Shaping a nanobody against a cupin domain protein

The starting design is a nanobody of 116 residues that lies across strands and loops of a cupin type-2 domain-containing protein from Actinomycetes, touching it with all three CDR loops and part of its framework. Every structure and outcome here is a computational prediction, and nothing has been measured in an assay.

Target sequence: MQHVTDTVTVKAPAERFTGDVYLDPVETPAEPARLASALVRFTPGARTNWHSHLNGQTLYVTEGVGLVGTRDGKVVRVRAGQVVRCPAGEEHWHGATGTTLMAHVAMVVGADGTDGTTWLEPVTDEQYSAAGDGEG

Starting nanobody: QVQLQESGGGLVQAGGSLRLSCVASGRGSKNLDIVWFRQAPGKERKFVAAIGRHLTAYAESVKGRFTISRDNAKNTVHLQMNSLKPEDTAVYYCHSYLVDEERDYWGKGTQVTVSS

Here is the predicted structure of the unmutated complex.
């Protein structure tokens, strides 16, 4: 058992995120466990690019209110205590709403020493605004 | 109903400081997540700083210059604005979203003007 006390917050790269997003690493993938995990904090209006995970992704929302969207136009509004499970290969994005903070733990099963993520293009302001308007 | 009221705006020279307050009142107003936004003339409203239960966040343009804090005894959130620049000139709004009501609450705004 190890009590981890030295985690350093890093700013998420602008190539993969719109707006200001901050990451606290939780776990790095290694054989045989391959778990990759981070606490991810989104400022209002901030979100991931479109992306997919080889082995899927689970999000556990820890604070605030956020949005998760898929290419078919489905949008889910999520709040603290809720879970989103994204299946393997599904292209999606997630972030805070335009007016709230959101934090979640992201969990993925990696492969070959990576987290198995395929990063795609940014979510446009038009796509993001439409997602916020379409959820109640 | 929750009400939010901003105060502390005014005219200040570049390099100066102001302290904004957002006072929450009414039923359900304790321990709200508060987000500060600002809106310059002819521009869209932009995120400035936020304070939640366990997290704080800042827009990159204000990080290191602005500090958000909570005074639970007065049910008030403060935004300390140091090293002010002319581009910080805007109306500043505080905001909260109440999940149980599925409703946004906004203050009426307070004007901050930073002169050269």
């Amino acid at each position: 058992m190890q009590h981890v006390t030295d985690t350093v917050t890093v700013k998420a790269p602008a190539e993969r995120f719109t707006g200001d997003v901050y990451l606290d690493p939780v776990e790095t993938p290694a054989e045989p466990a391959r778990l990759a995990s981070a606490l991810v904090r989104f400022t209002p209006g901030a979100r991931t690019n479109w992306h997919s995970h080889l082995n899927g992704q689970t999000l556990y929302v820890t604070e605030g209110v956020g949005l998760v969207g898929t290419r078919d136009g489905k949008v889910v509004r999520v709040r603290a205590g809720q879970v989103v499970r994204c299946p393997a290969g599904e292209e999606h994005w997630h972030g805070a709403t335009g007016t709230t903070l959101m934090a979640h733990v992201a969990m993925v099963v990696g492969a070959d020493g990576t987290d198995g993520t395929t990063w795609l293009e940014p979510v446009t302001d038009e796509q993001y605004s439409a997602a916020g308007d379409g959820e109640g | 109903q929750v009400q939010l009221q901003e105060s502390g705006g005014g005219l200040v020279q570049a390099g100066g400081s102001l302290r904004l307050s957002c006072v929450a009142s009414g039923r359900g107003s304790k321990n709200l997540d508060i987000v500060w936004f600002r809106q310059a003339p002819g521009k869209e409203r932009k995120f400035v700083a936020a304070i939640g239960r366990h997290l704080t966040a800042y827009a990159e343009s204000v990080k290191g210059r602005f500090t958000i804090s909570r005074d639970n005894a007065k049910n008030t959130v403060h935004l300390q604005m140091n090293s002010l620049k002319p581009e910080d000139t805007a109306v500043y709004y505080c905001h909260s979203y109440l999940v149980d009501e599925e409703r946004d609450y906004w203050g009426k705004g307070t004007q901050v003007t930073v002169s050269s």

Numbering runs sequentially along each chain, without an antibody scheme. The binder's F37, F47, H95 and W106 gather around target loop residues T43, P44 and T99. CDR2 lies against the target's R41, E63 and L101, while CDR3 reaches its V65, R77 and R79. Each design below makes replacements in the best binder so far, called the reference, and is compared with it.

The first design is V35->H + A59->H. Binder V35, in CDR1, rests on target P44, and A59, in CDR2, grazes target D20. The pair is expected to make little difference, so the start remains the reference. H35 leaves P44 and hydrogen-bonds to the target backbone at T99 and L101, while binder E60 loses its salt bridge to target K11. The gains and losses may cancel.

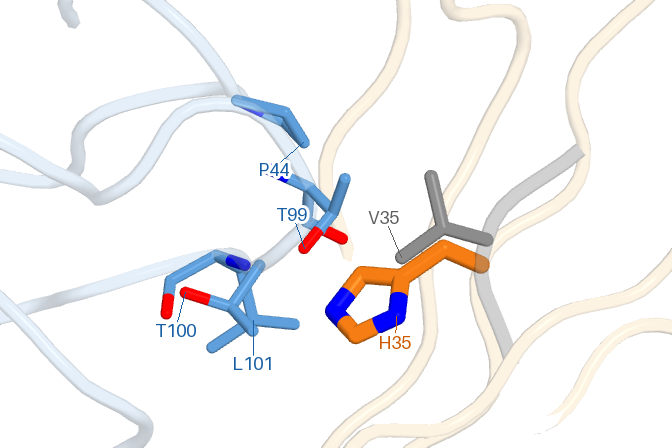
V35->H beside target P44, T99, T100 and L101, with the old side chain gray, the new one orange and target residues blue. In every panel, a dashed line is a polar contact in that particular model; a bond that most other predictions lack is treated as absent in the text.

In V35->L + L55->F, the valine on target P44 changes along with a CDR2 leucine that lies against target R41 and E63. This is expected to help, and the design becomes the reference. Both side chains keep their partners, with L35 adding target T100 and F55 adding target L101. Larger nonpolar groups probably fill the space better, though either could be responsible.

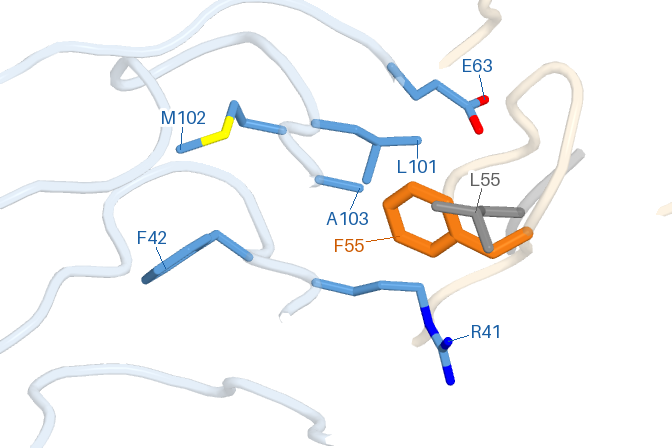
L55->F near target R41, E63 and L101.

Next is D33->Q + F55->K. In CDR1, D33 sits close to the like-charged target E63, while F55 covers target R41, E63 and L101. The combination is expected to hurt badly. Q33 hydrogen-bonds to E63 and K55 forms a salt bridge with target D24, but binder H54 loses its backbone bond to E63 and binder Y97 stops packing against target R77. The new polar contacts apparently cannot make up for the disturbed fit.

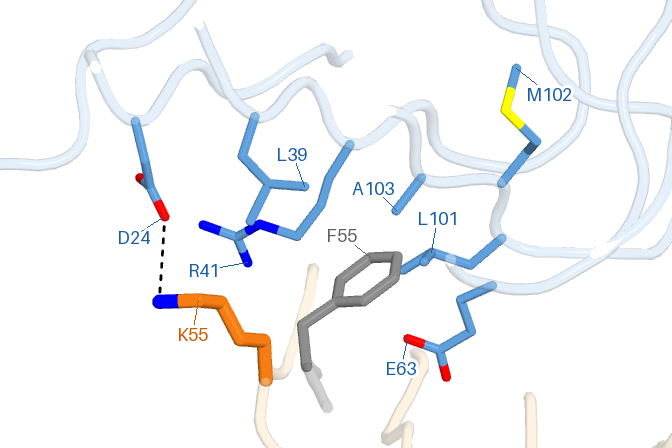
F55->K with target D24, L39, R41 and E63.

G52->D + D104->N replaces a CDR2 glycine that just brushes target E63 and L101, and a CDR3 aspartate hydrogen-bonded to target T99. It is expected to hurt a great deal. D52 pairs with target R41 but also puts negative charge beside E63, which loses its bonds to the binder backbone at R53 and H54. N104 gives up the T99 bond. Repulsion and lost hydrogen bonds are plausible causes.

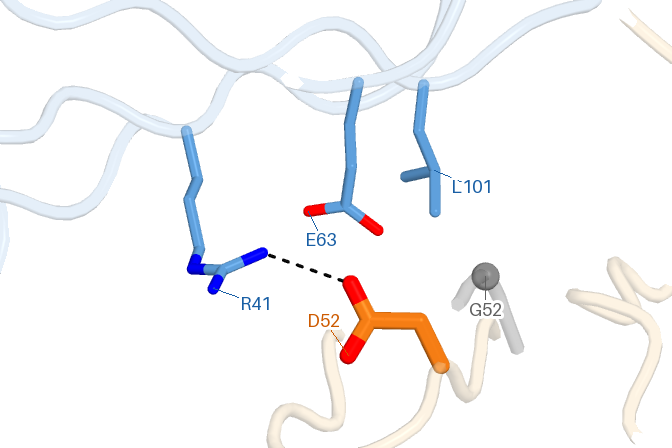
G52->D among target R41, E63 and L101.

G52->A + Y97->L changes the same glycine together with a CDR3 tyrosine that rests on target V65, R77 and T100 and hydrogen-bonds to R77. These replacements are expected to hurt severely. A52 now presses on target E63, and L97 keeps V65 and T100 but loses R77. Leucine has neither a ring nor a hydroxyl to offer arginine, which may matter, although the alanine could share the blame.

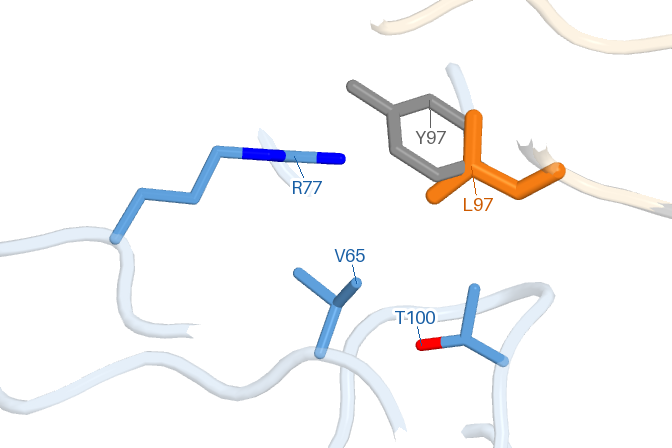
Y97->L against target V65, R77 and T100.

With G52->H + D104->Q, the glycine near target E63 and the aspartate bonded to target T99 change again. The result is expected to hurt. H52 lies against target E63 and L101, and Q104 trades T99 for the backbone of target E135. The added contact brings no net benefit, perhaps because the original residues let the loops settle more comfortably.

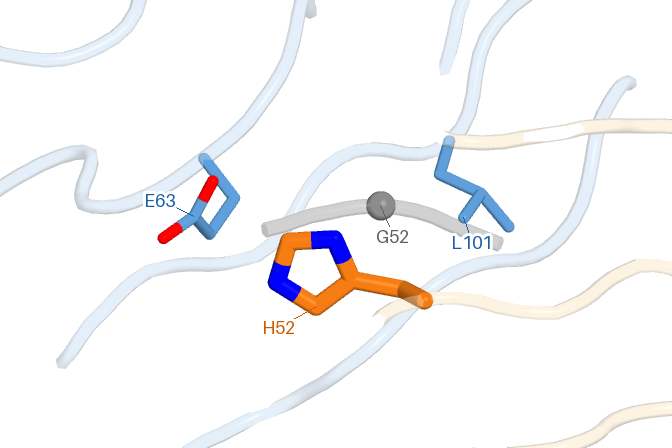
G52->H next to target E63 and L101.

L35->A + D104->Q alters the leucine on target P44 and T100, along with the aspartate at target T99. This is expected to hurt considerably. Both new side chains only skim T99. Alanine likely leaves a hollow in the middle of the interface, compounded by the missing hydrogen bond.

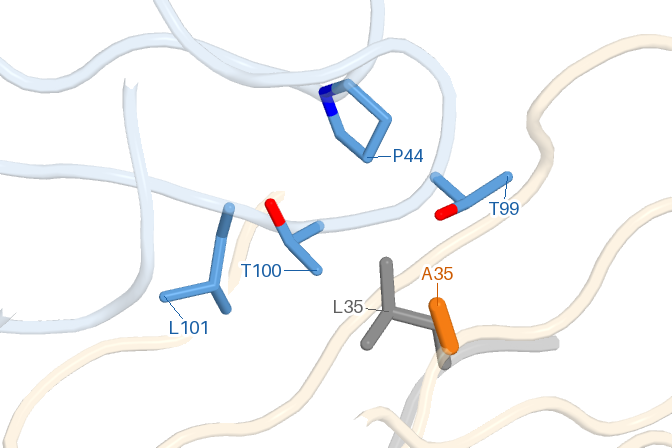
L35->A with target P44, T99, T100 and L101.

In I51->T + Y97->G, the CDR2 isoleucine has only a glancing contact with target L101, whereas the tyrosine engages target V65, R77 and T100. The design is expected to hurt. T51 stays just as peripheral, and G97 hardly reaches the target. Losing the tyrosine's packing and hydrogen bond seems the likelier cause.

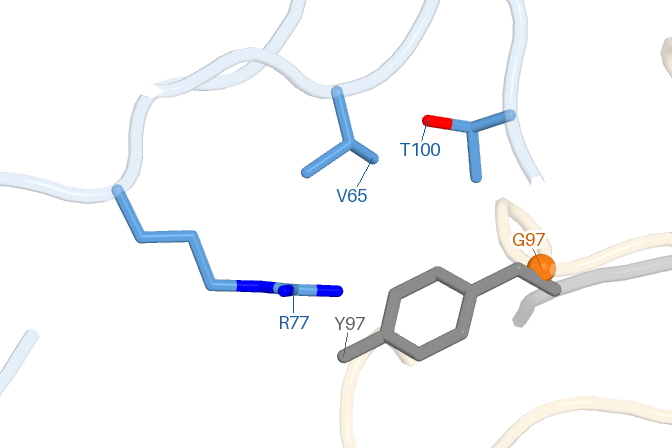
Y97->G beside target V65, R77 and T100.

R53->H + D104->N involves a CDR2 arginine whose backbone bonds to target E63, and the aspartate that bonds to target T99. Together they are expected to hurt. H53 preserves the backbone bond, N104 turns to target E135, and binder F55 slips off E63. As with glutamine earlier, reaching E135 may be a poor exchange for T99.

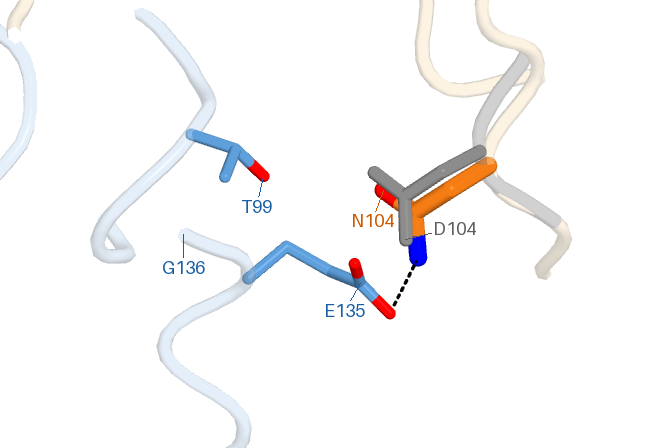
D104->N near target T99, E135 and G136.

S29->V + A57->Y changes a CDR1 serine with no lasting target contact and a CDR2 alanine that only approaches target T43 and L101. The pair is expected to help, and both carry forward in the new reference. Y57 spreads across target Y22, R41, T43 and L101, while V29 stays clear of the target. Nearby, binder L35 gains L101, though F55 keeps only R41 and H54 loses its bond to target E63. The tyrosine probably drives the gain by covering underused surface.

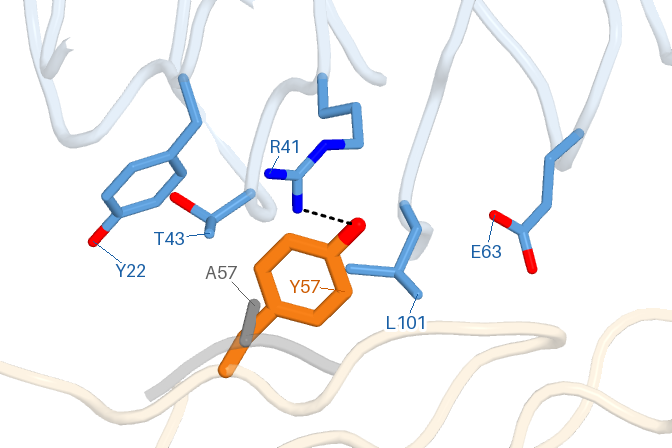
A57->Y among target Y22, R41, T43 and L101.

D33->L + L35->F concerns CDR1, where D33 now lies against target E63 and L101, and L35 against target P44, T100 and L101. It is expected to hurt greatly. The binder can no longer be placed reliably on the target, so there are no contacts to explain the result.

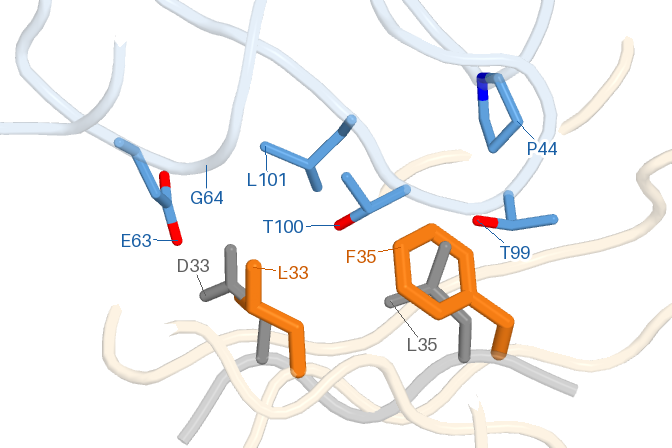
D33->L + L35->F with target P44, E63, T100 and L101.

D33->L + L35->M changes the same contacts, this time with a flexible side chain facing target P44. This too is expected to hurt badly, and again no dependable binding arrangement emerges. The shared L33 is a natural suspect, but it is never tried alone.

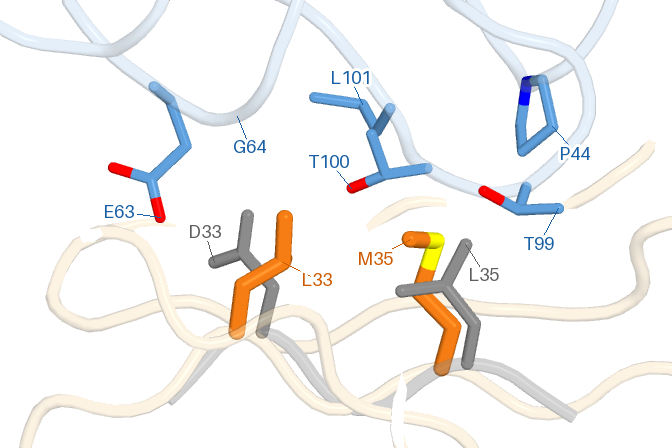
D33->L + L35->M with target P44, E63, T100 and L101.

G52->I + F55->Y replaces the glycine bordering target E63 and L101 and the ring resting on target R41. The design is expected to hurt substantially. I52 gains no real packing and Y55 finds no steady partner. The binder shifts, pulling its D33 from target E63 and its L35 from target P44, which suggests that this CDR2 no longer fits the original position.

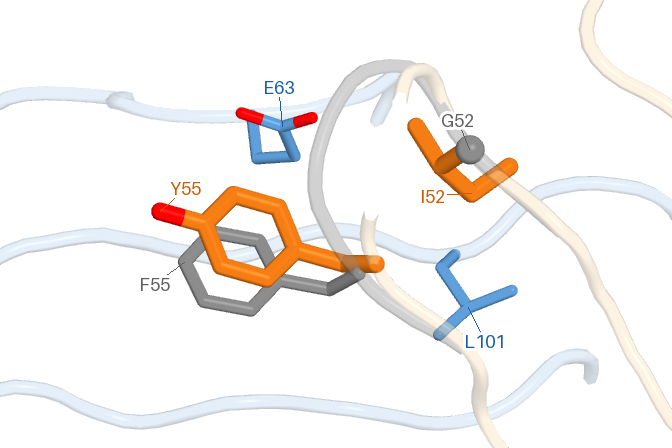
G52->I + F55->Y near target E63 and L101, with the old binder laid onto the new pose.

In D33->E + A50->P, the aspartate touches target E63 and L101, and the CDR2 alanine also touches L101. These replacements are expected to hurt sharply. P50 keeps its contact, but E33 disengages, binder R53 loses its backbone bond to E63, and binder Y57 leaves L101. Proline may distort the backbone, or the longer acid may not fit.

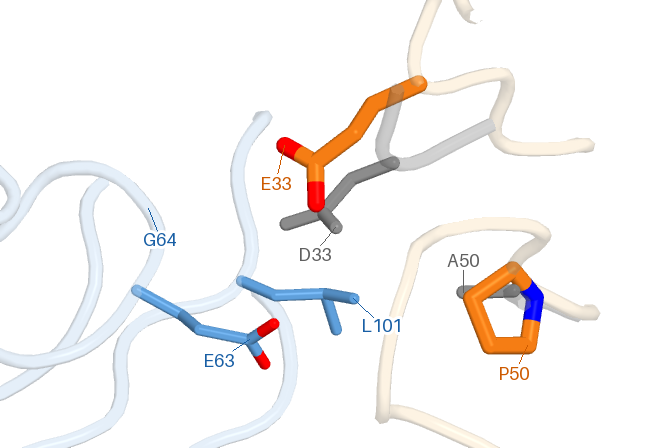
D33->E + A50->P beside target E63, G64 and L101.

F55->M + Y57->A exchanges the phenylalanine on target R41 and the tyrosine spanning target Y22, R41, T43 and L101. This is expected to hurt. M55 reaches target R41, E63 and L101, but A57 leaves the tyrosine's patch mostly bare. That supports the value of Y57 without isolating it.

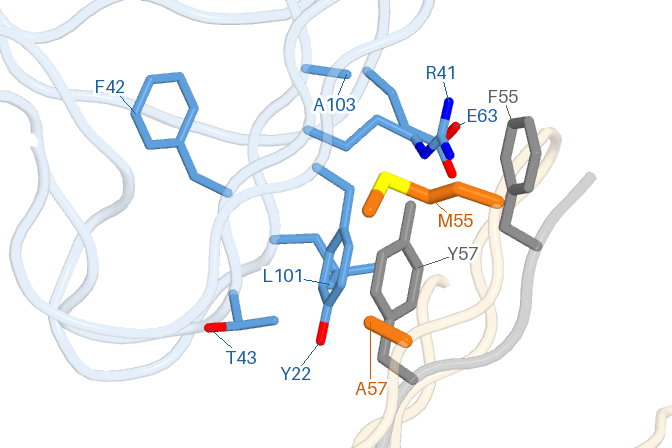
F55->M + Y57->A with target Y22, R41, T43, E63 and L101.

F55->I + D104->Y changes the ring on target R41 and an aspartate that, in this reference, only lightly meets target T99 and E135. The pair is expected to hurt heavily. I55 retains R41, and Y104 hydrogen-bonds to target R77 and rests on target T100. These contacts do not explain the loss.

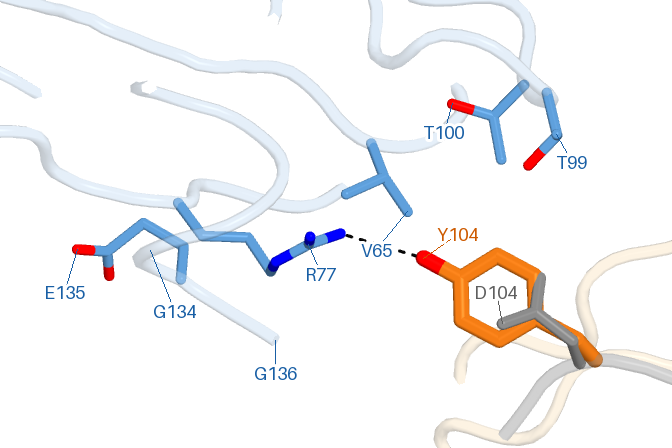
D104->Y near target R77, T99, T100 and E135.

V99->Y + E102->D lies within CDR3, where V99 leans on target R79 and E102 has no stable partner. The design is expected to help and becomes the reference. Binder Y99 covers target G64, R79 and A80, with backbone hydrogen bonds involving G64 and R79. D102 forms salt bridges with target R77 and R79, and binder Y97 gains a hydrogen bond to R79. The ring and the shorter acid both seem suited to this basic patch, though their shares cannot be separated.

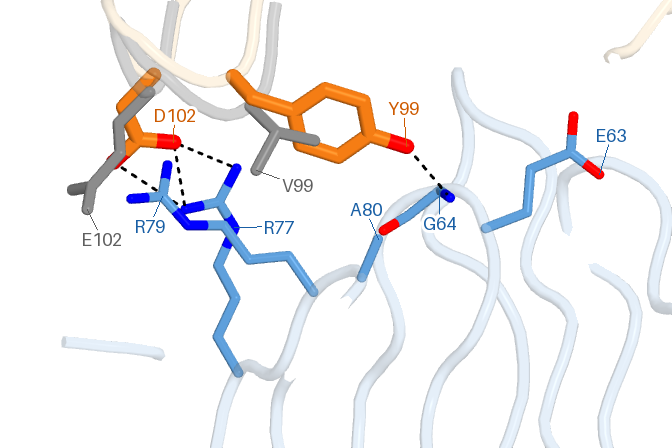
V99->Y + E102->D against target G64, R77, R79 and A80.

That design is the best overall and is predicted to bind far better than the start, with a confidently modelled interface. It carries S29->V + V35->L + L55->F + A57->Y + V99->Y + E102->D.

Final nanobody: QVQLQESGGGLVQAGGSLRLSCVASGRGVKNLDILWFRQAPGKERKFVAAIGRHFTYYAESVKGRFTISRDNAKNTVHLQMNSLKPEDTAVYYCHSYLYDEDRDYWGKGTQVTVSS

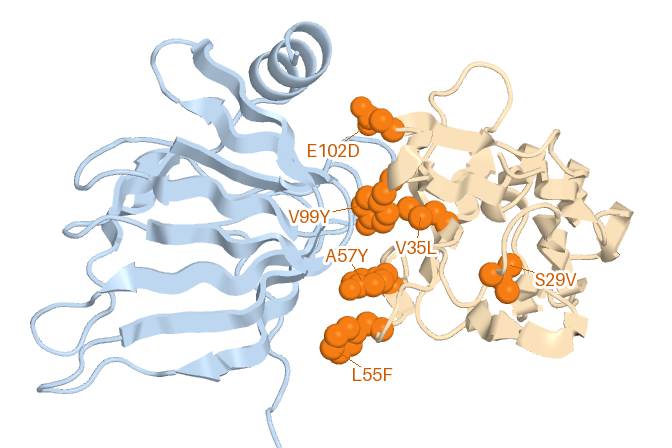
The whole final complex, with the target pale blue, the binder pale orange and side chains that differ from the start as orange spheres.

Against this target, the predictions favor a snug, largely nonpolar center over its P44, T99, T100 and L101. The binder supplies this with leucine at 35, surrounded by F37, F47, A50, H95 and W106. On one side, aromatic binder residues at 55 and 57 lie against target R41, with tyrosine at 57 extending to target Y22 and T43. On the other, binder tyrosines at 97 and 99 and aspartate at 102 meet the patch around target R77 and R79 with packing, hydrogen bonds and opposite charge.

The predictions also favor keeping the binder's D33, G52 and D104. Every design that changes one fares worse, although always alongside another replacement, and this holds for D33 despite its like-charged neighbor. They argue against shrinking binder residues 35, 57 or 97, adding negative charge beside target E63, and trading established packing for a new salt bridge or hydrogen bond.